# Substitutions in a helical minibinder against a Gossypium bZIP domain-containing protein

Target sequence: MTGDIAEGKRASSRKKLYKSSIQKAKRILRIKTGLANKRVMVESLMASKQDAAKTVASLRSLNMRRNELRDKLNSAIDDLVRWRALETWLMGFL

Starting binder sequence: MSKKKKIIKKIRKIMEIIEAMLEIVKKLLEISENSENNEENIKEIEELLEIIEKLLERLGKYAKMIA

The target was a bZIP domain-containing protein from cotton (Gossypium), and the site was a largely helical stretch from L62 to L94, where leucines and W83 lay among charged residues. The 67-residue binder set two helices against it. All structures and outcomes here were computed, and none was measured. Each step was made on, and compared with, the parent sequence, meaning the best design up to that point. Substitutions always refer to the binder.

## Step 1. Positions 12 and 66

With R12L and I66F, predicted binding deteriorated sharply versus the parent sequence. R12, in helix 1, had formed a salt bridge with target E87, and I66, in helix 2, had rested on target L90. The variant could not be placed reliably on the target. Losing the charge pair or crowding L90 could have been responsible.

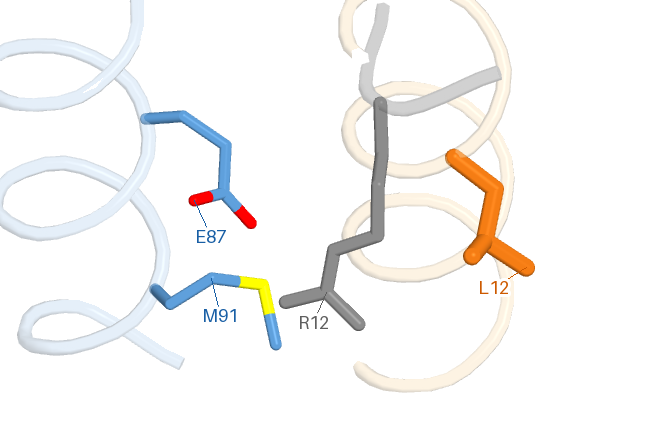
R12L near target E87 and M91, overlaid on the parent pose, with the old side chain gray, the new one orange and target residues blue. The close-ups each come from a single predicted structure, whose polar contacts are dashed; some don't hold up in repeat predictions, and the text doesn't count them.

## Step 2. Positions 8 and 22

The I8H/L22Y variant lost much of its predicted affinity. In helix 1, I8 had contacted target L90, M91 and L94, and L22 had sat against target L73, A76 and I77. No dependable complex emerged, perhaps because rings with polar groups suited these nonpolar patches poorly.

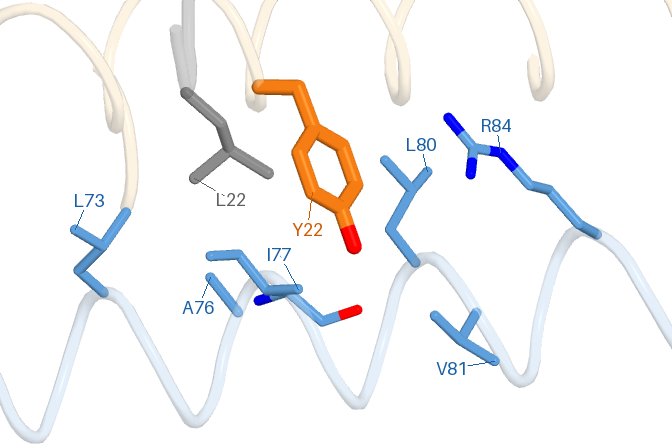
L22Y near target L73, A76, I77 and L80, overlaid on the parent pose.

## Step 3. Positions 22 and 42

L22V and I42V were evaluated next, giving a far looser predicted binder than the parent sequence. I42, in helix 2, had lain against target L62, R65 and L69. The binding mode became uncertain. Both substitutions shortened a contacting side chain and may have left gaps in the interface.

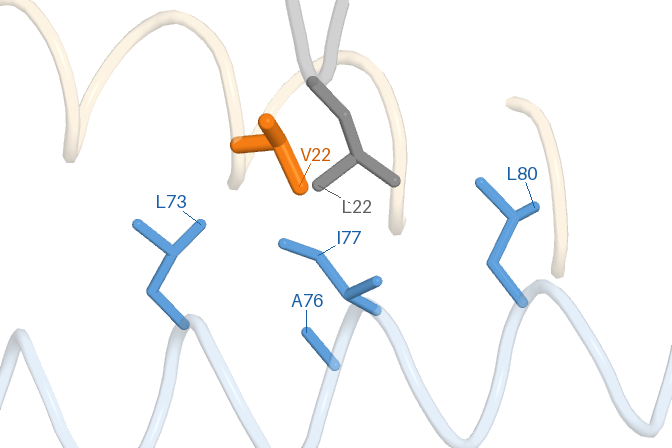
L22V with target L73, A76, I77 and L80.

## Step 4. Positions 29 and 49

With L29V and L49F, modelled binding deteriorated greatly. L29, in helix 1, had touched target R70 and L73, and L49, in helix 2, had touched target L69. No credible pose was obtained. Both replacements were hydrophobic, suggesting that shape also mattered here.

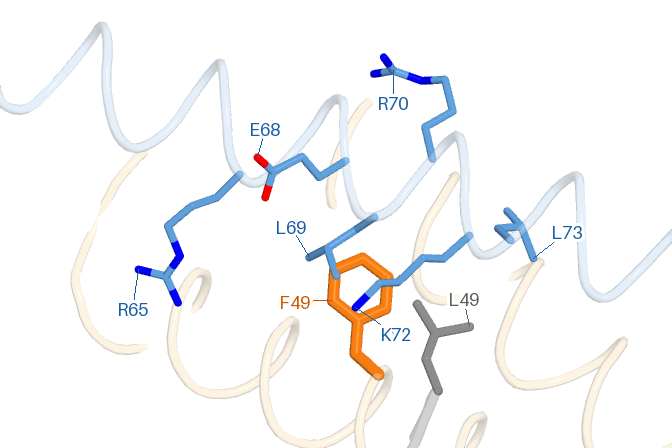
L49F near target L69, K72 and L73, overlaid on the parent pose.

## Step 5. Positions 5 and 46

The K5R/E46M variant suffered a large loss of predicted affinity and could not be positioned with confidence. K5 had contacted target L94, while E46, in helix 2, had paired with target R65 and touched L69. Arginine preserved a charge whereas methionine removed one, making E46M the likelier, though unproven, cause.

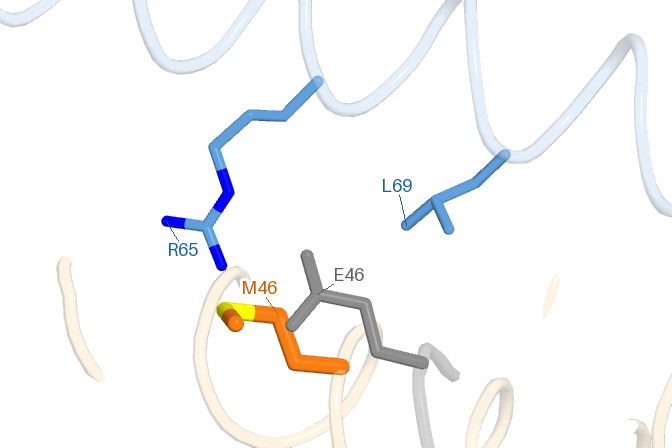
E46M near target R65 and L69, overlaid on the parent pose.

## Step 6. Positions 33 and 63

E33D and A63V together produced a looser predicted binder than the parent sequence. E33 had formed a salt bridge with target R70, and D33 paired with both R66 and R70. In helix 2, V63 kept the alanine's contact with target W83 and added L86. These gains did not explain the decline.

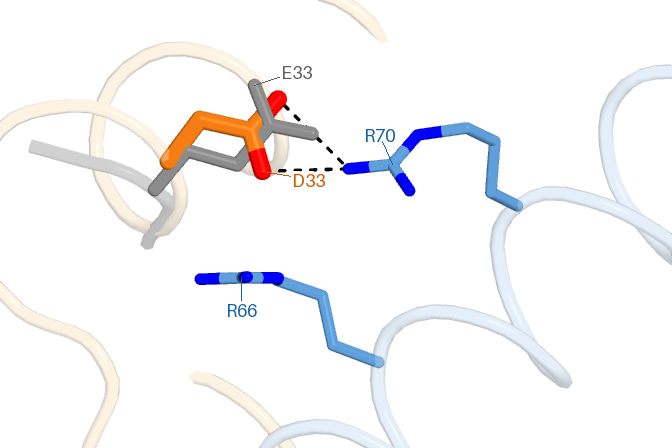
E33D with target R66 and R70.

## Step 7. Positions 16 and 42

With E16D and I42L, predicted binding improved, and both were carried forward. E16, in helix 1, had made no persistent target contact, whereas D16 formed a salt bridge with target R84. L42 retained target L62, R65 and L69 and also reached R66. Elsewhere, binder L22 gained target L80, and binder L49 gained target K72. The new charge pair, a better fit of leucine, or both may have helped.

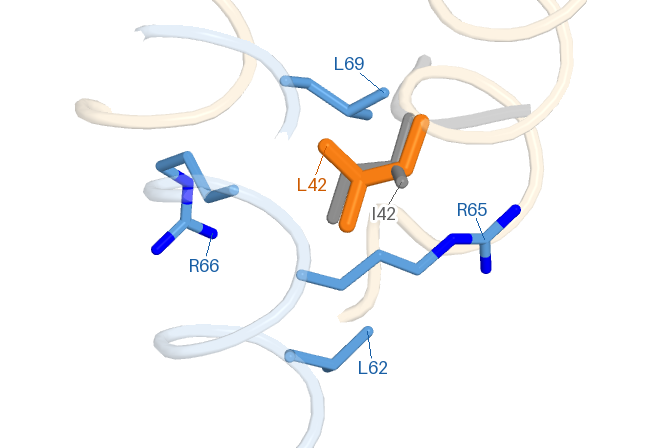
I42L with target L62, R65, R66 and L69.

## Step 8. Positions 32 and 33

The S32N/E33Q variant roughly kept its predicted affinity and was not adopted. At the end of helix 1, N32 hydrogen-bonded to target R66 as serine had, and Q33 replaced the salt bridge to target R70 with a hydrogen bond. A neutral polar partner thus appeared adequate for R70.

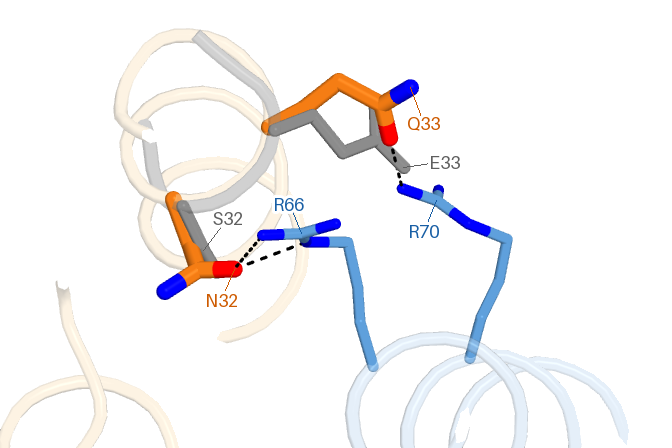
S32N and E33Q with target R66 and R70, the parent overlaid on the new pose.

## Step 9. Positions 8 and 39

I8W and E39F gave a design predicted to bind about as tightly as the parent sequence, which was retained. I8 had rested on target M91 in this parent, and W8 lay on E87 and L90 instead. In helix 2, F39 kept the glutamate's contact with target L62 and added S61. Both positions lay toward the ends of the site, which may have left room for large rings.

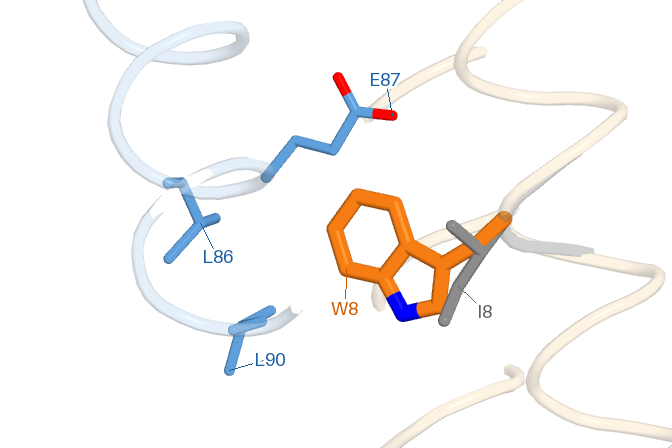
I8W with target L86, E87 and L90, the parent overlaid on the new pose.

## Step 10. Positions 56 and 63

With L56F and A63L, computed binding improved, and both helix 2 substitutions joined the parent sequence. L56 had contacted target A76 and D79, and F56 extended to L80 and W83 as well. L63 covered target W83 and L86, where alanine had reached only W83. Fuller nonpolar packing around the tryptophan plausibly helped, although V63 had touched the same residues in step 6 without a net gain.

Elsewhere, binder N37 gained a hydrogen bond to target N63 and binder E39 a salt bridge to target R65, while binder L49 lost target K72 and L73.

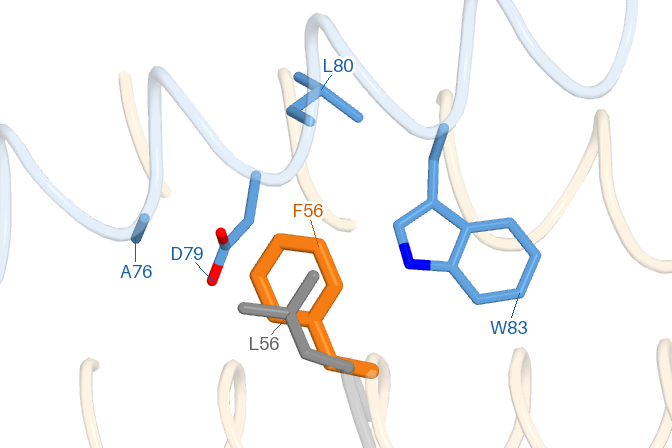
L56F with target A76, D79, L80 and W83.

## Step 11. Positions 4 and 32

The K4L/S32T variant showed little change in predicted affinity and was set aside. L4 rested on target L94 as lysine had, and T32, like serine in this parent, only grazed target R66. The nearly unchanged contacts were consistent with the outcome.

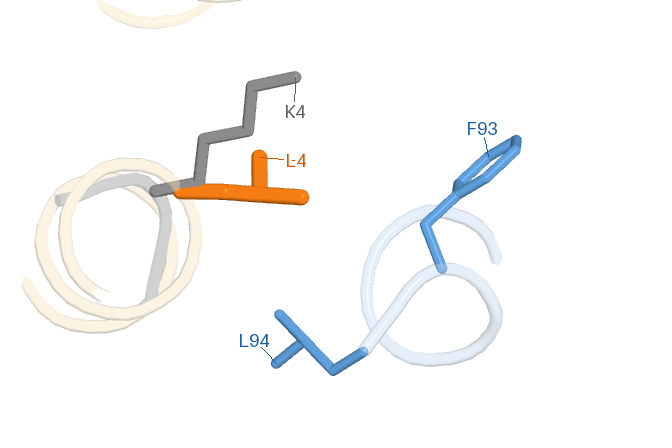
K4L with target F93 and L94.

## Step 12. Positions 39 and 59

E39T and L59I were tested together, and the result was a looser predicted binder. T39 gave up the salt bridge to target R65 and merely brushed L62, while I59 stayed on target W83 as leucine had. Binder N37 also lost its hydrogen bond to target N63. These polar losses may have outweighed a new backbone hydrogen bond between binder M15 and target R84.

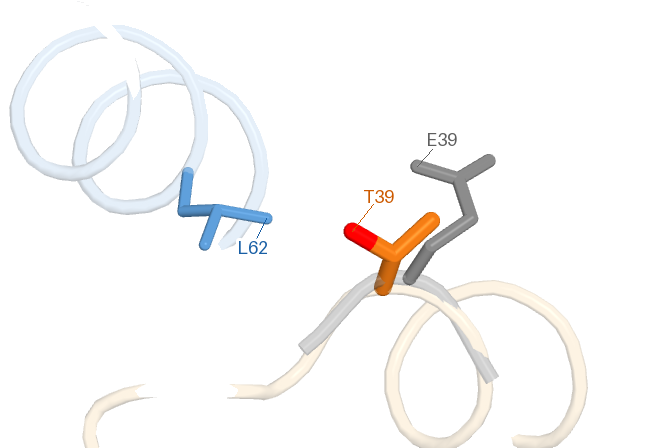
E39T with target L62, the parent overlaid on the new pose.

## Step 13. Positions 8 and 22

With I8V and L22P, predicted binding deteriorated severely, leaving no trustworthy pose. I8 had contacted target E87, L90, M91 and L94, and L22 had spanned target L73, A76, I77 and L80. Valine offered less surface, and proline, which lacks a backbone amide hydrogen, probably disrupted the middle of helix 1.

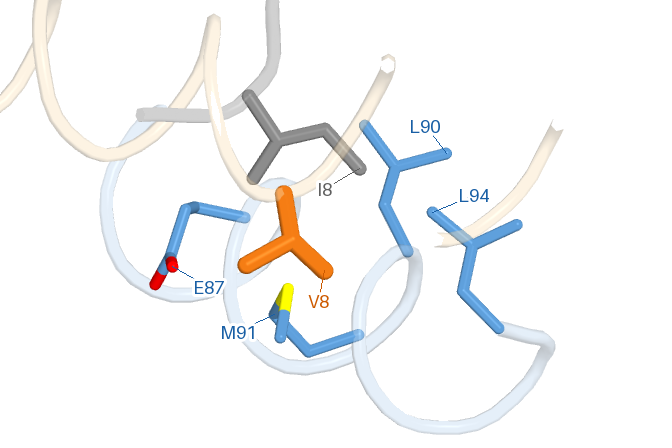
I8V near target E87, L90, M91 and L94, overlaid on the parent pose.

## Step 14. Positions 29 and 60

The L29H/G60Y variant lost much of its modelled affinity and had no well-defined placement. L29 had lain on target L69, R70 and L73, and G60, in helix 2, had scarcely met target W83. Histidine may have matched the target leucines poorly, or tyrosine may have lacked room where glycine had been.

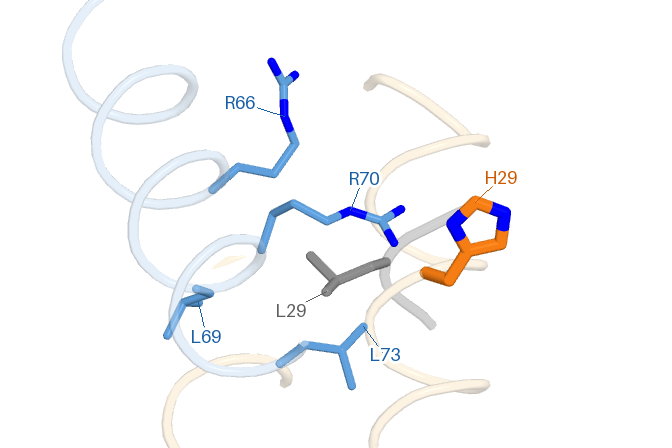
L29H near target L69, R70 and L73, overlaid on the parent pose.

## Step 15. Positions 18 and 63

I18H and L63K yielded a far looser predicted binder, with no reliable complex. I18, in helix 1, had only skimmed target L80, whereas L63 had covered target W83 and L86. Lysine would have put a charge on that nonpolar patch, and histidine might have disturbed the binder's own packing.

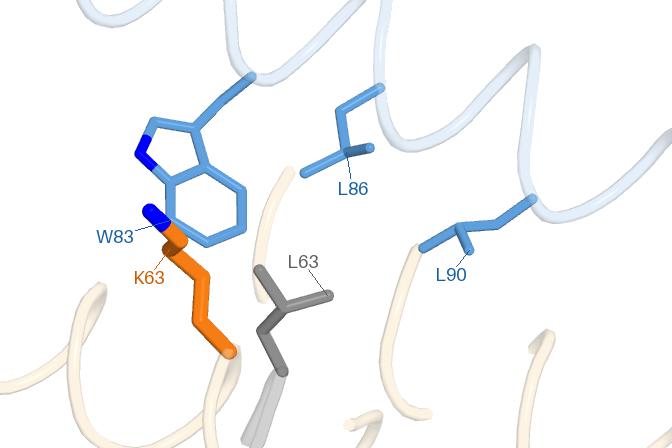
L63K near target W83, L86 and L90, overlaid on the parent pose.

## Step 16. Positions 46 and 56

With E46F and F56L, predicted binding deteriorated. F46 still touched target L69 but could not pair with R65, and the return to L56 kept target A76 and D79 while surrendering L80 and W83. Either loss could have contributed. New contacts elsewhere, including binder M21 with target S21 and binder L28 with target I28, evidently did not compensate.

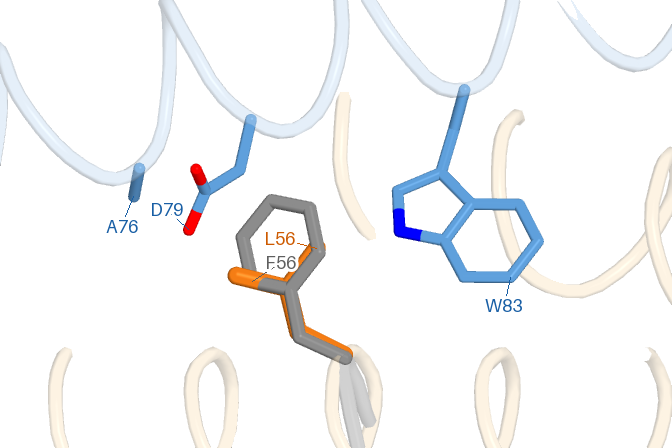
F56L with target A76, D79 and W83, the parent overlaid on the new pose.

## Step 17. Positions 15 and 46

The M15D/E46Y variant fell steeply in predicted affinity, and its pose was unresolved. M15, in helix 1, had nestled among target L80, W83, R84 and E87. Aspartate would have removed that nonpolar surface and placed a negative charge near E87, while tyrosine would have eliminated the E46 salt bridge to target R65.

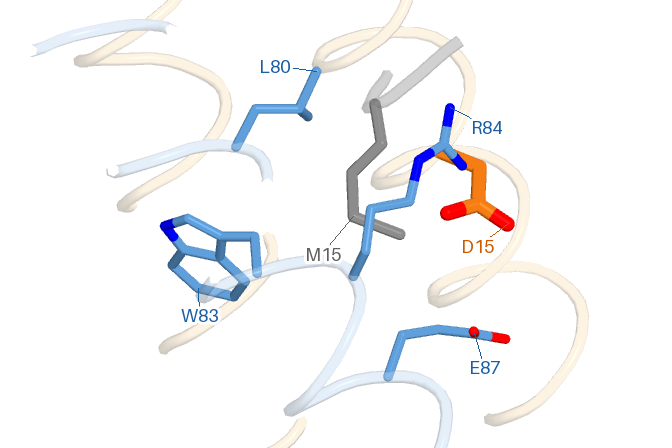
M15D near target L80, W83, R84 and E87, overlaid on the parent pose.

## Step 18. Positions 12 and 59

R12I and L59F resulted in a far looser predicted binder than the parent sequence. I12 touched target M91 in place of the salt bridge to E87, and F59 remained on target W83. Binder I8 and M15 also lost E87, and I8 exchanged target M91 for F93. Together with step 1, this suggested that R12 helped hold helix 1 in register, although it was never changed alone.

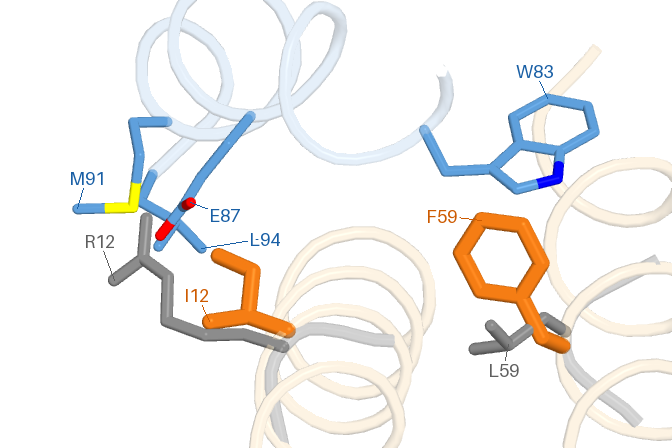
R12I and L59F with target W83, E87, M91 and L94, the parent overlaid on the new pose.

## Step 19. Positions 18 and 22

With I18S and L22F, computed binding deteriorated sharply, and no convincing pose was found. Serine removed nonpolar bulk beside target L80, and phenylalanine may have been too large for the space leucine had filled among target L73, A76, I77 and L80.

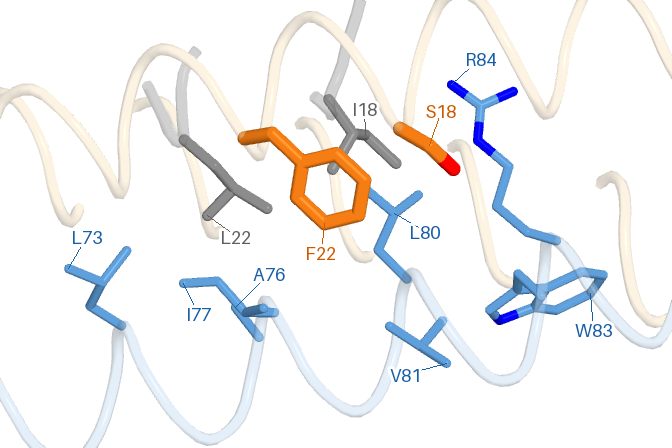
I18S and L22F near target L73, A76, I77 and L80, overlaid on the parent pose.

## Final design and preferences of the target

The best design, reached in step 10, carried E16D, I42L, L56F and A63L. It was predicted to bind far better than the starting design, with a confidently modelled interface.

Final binder sequence: MSKKKKIIKKIRKIMDIIEAMLEIVKKLLEISENSENNEENLKEIEELLEIIEKLFERLGKYLKMIA

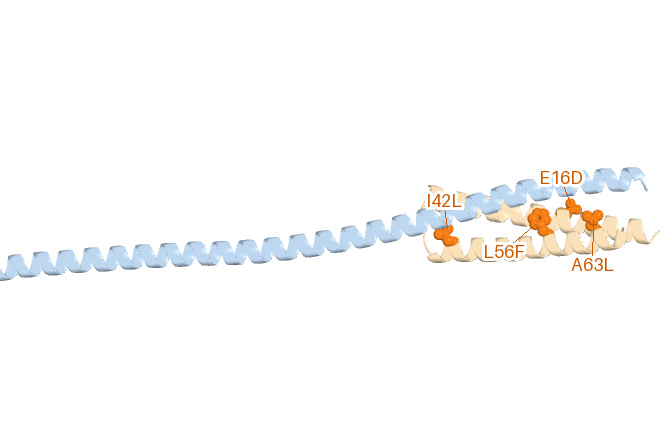
The final complex, with the target pale blue, the binder pale orange and side chains that differ from the start shown as orange spheres.

Because substitutions came in pairs, preferences at single positions remained inferences. The predictions favored a continuous nonpolar face on the binder: L42 and L49 on target L69, L22 and L29 around target L73, and M15, F56, L59 and L63 around target W83. Leucine appeared especially suited to position 22, since every variant with a smaller, aromatic or proline residue there fared far worse.

Alongside that face, the predictions favored complementary charges, with binder R12 opposite target E87, D16 and E19 opposite R84, and E39 and E46 opposite R65. Binder positions 4, 8, 32, 33 and 39 accepted some replacements without net gain. The predictions argued against shortening the central hydrophobic side chains, putting charged or polar groups at positions 15, 18, 29 or 63, and trading the salt bridges of R12 or E46 for hydrophobic bulk.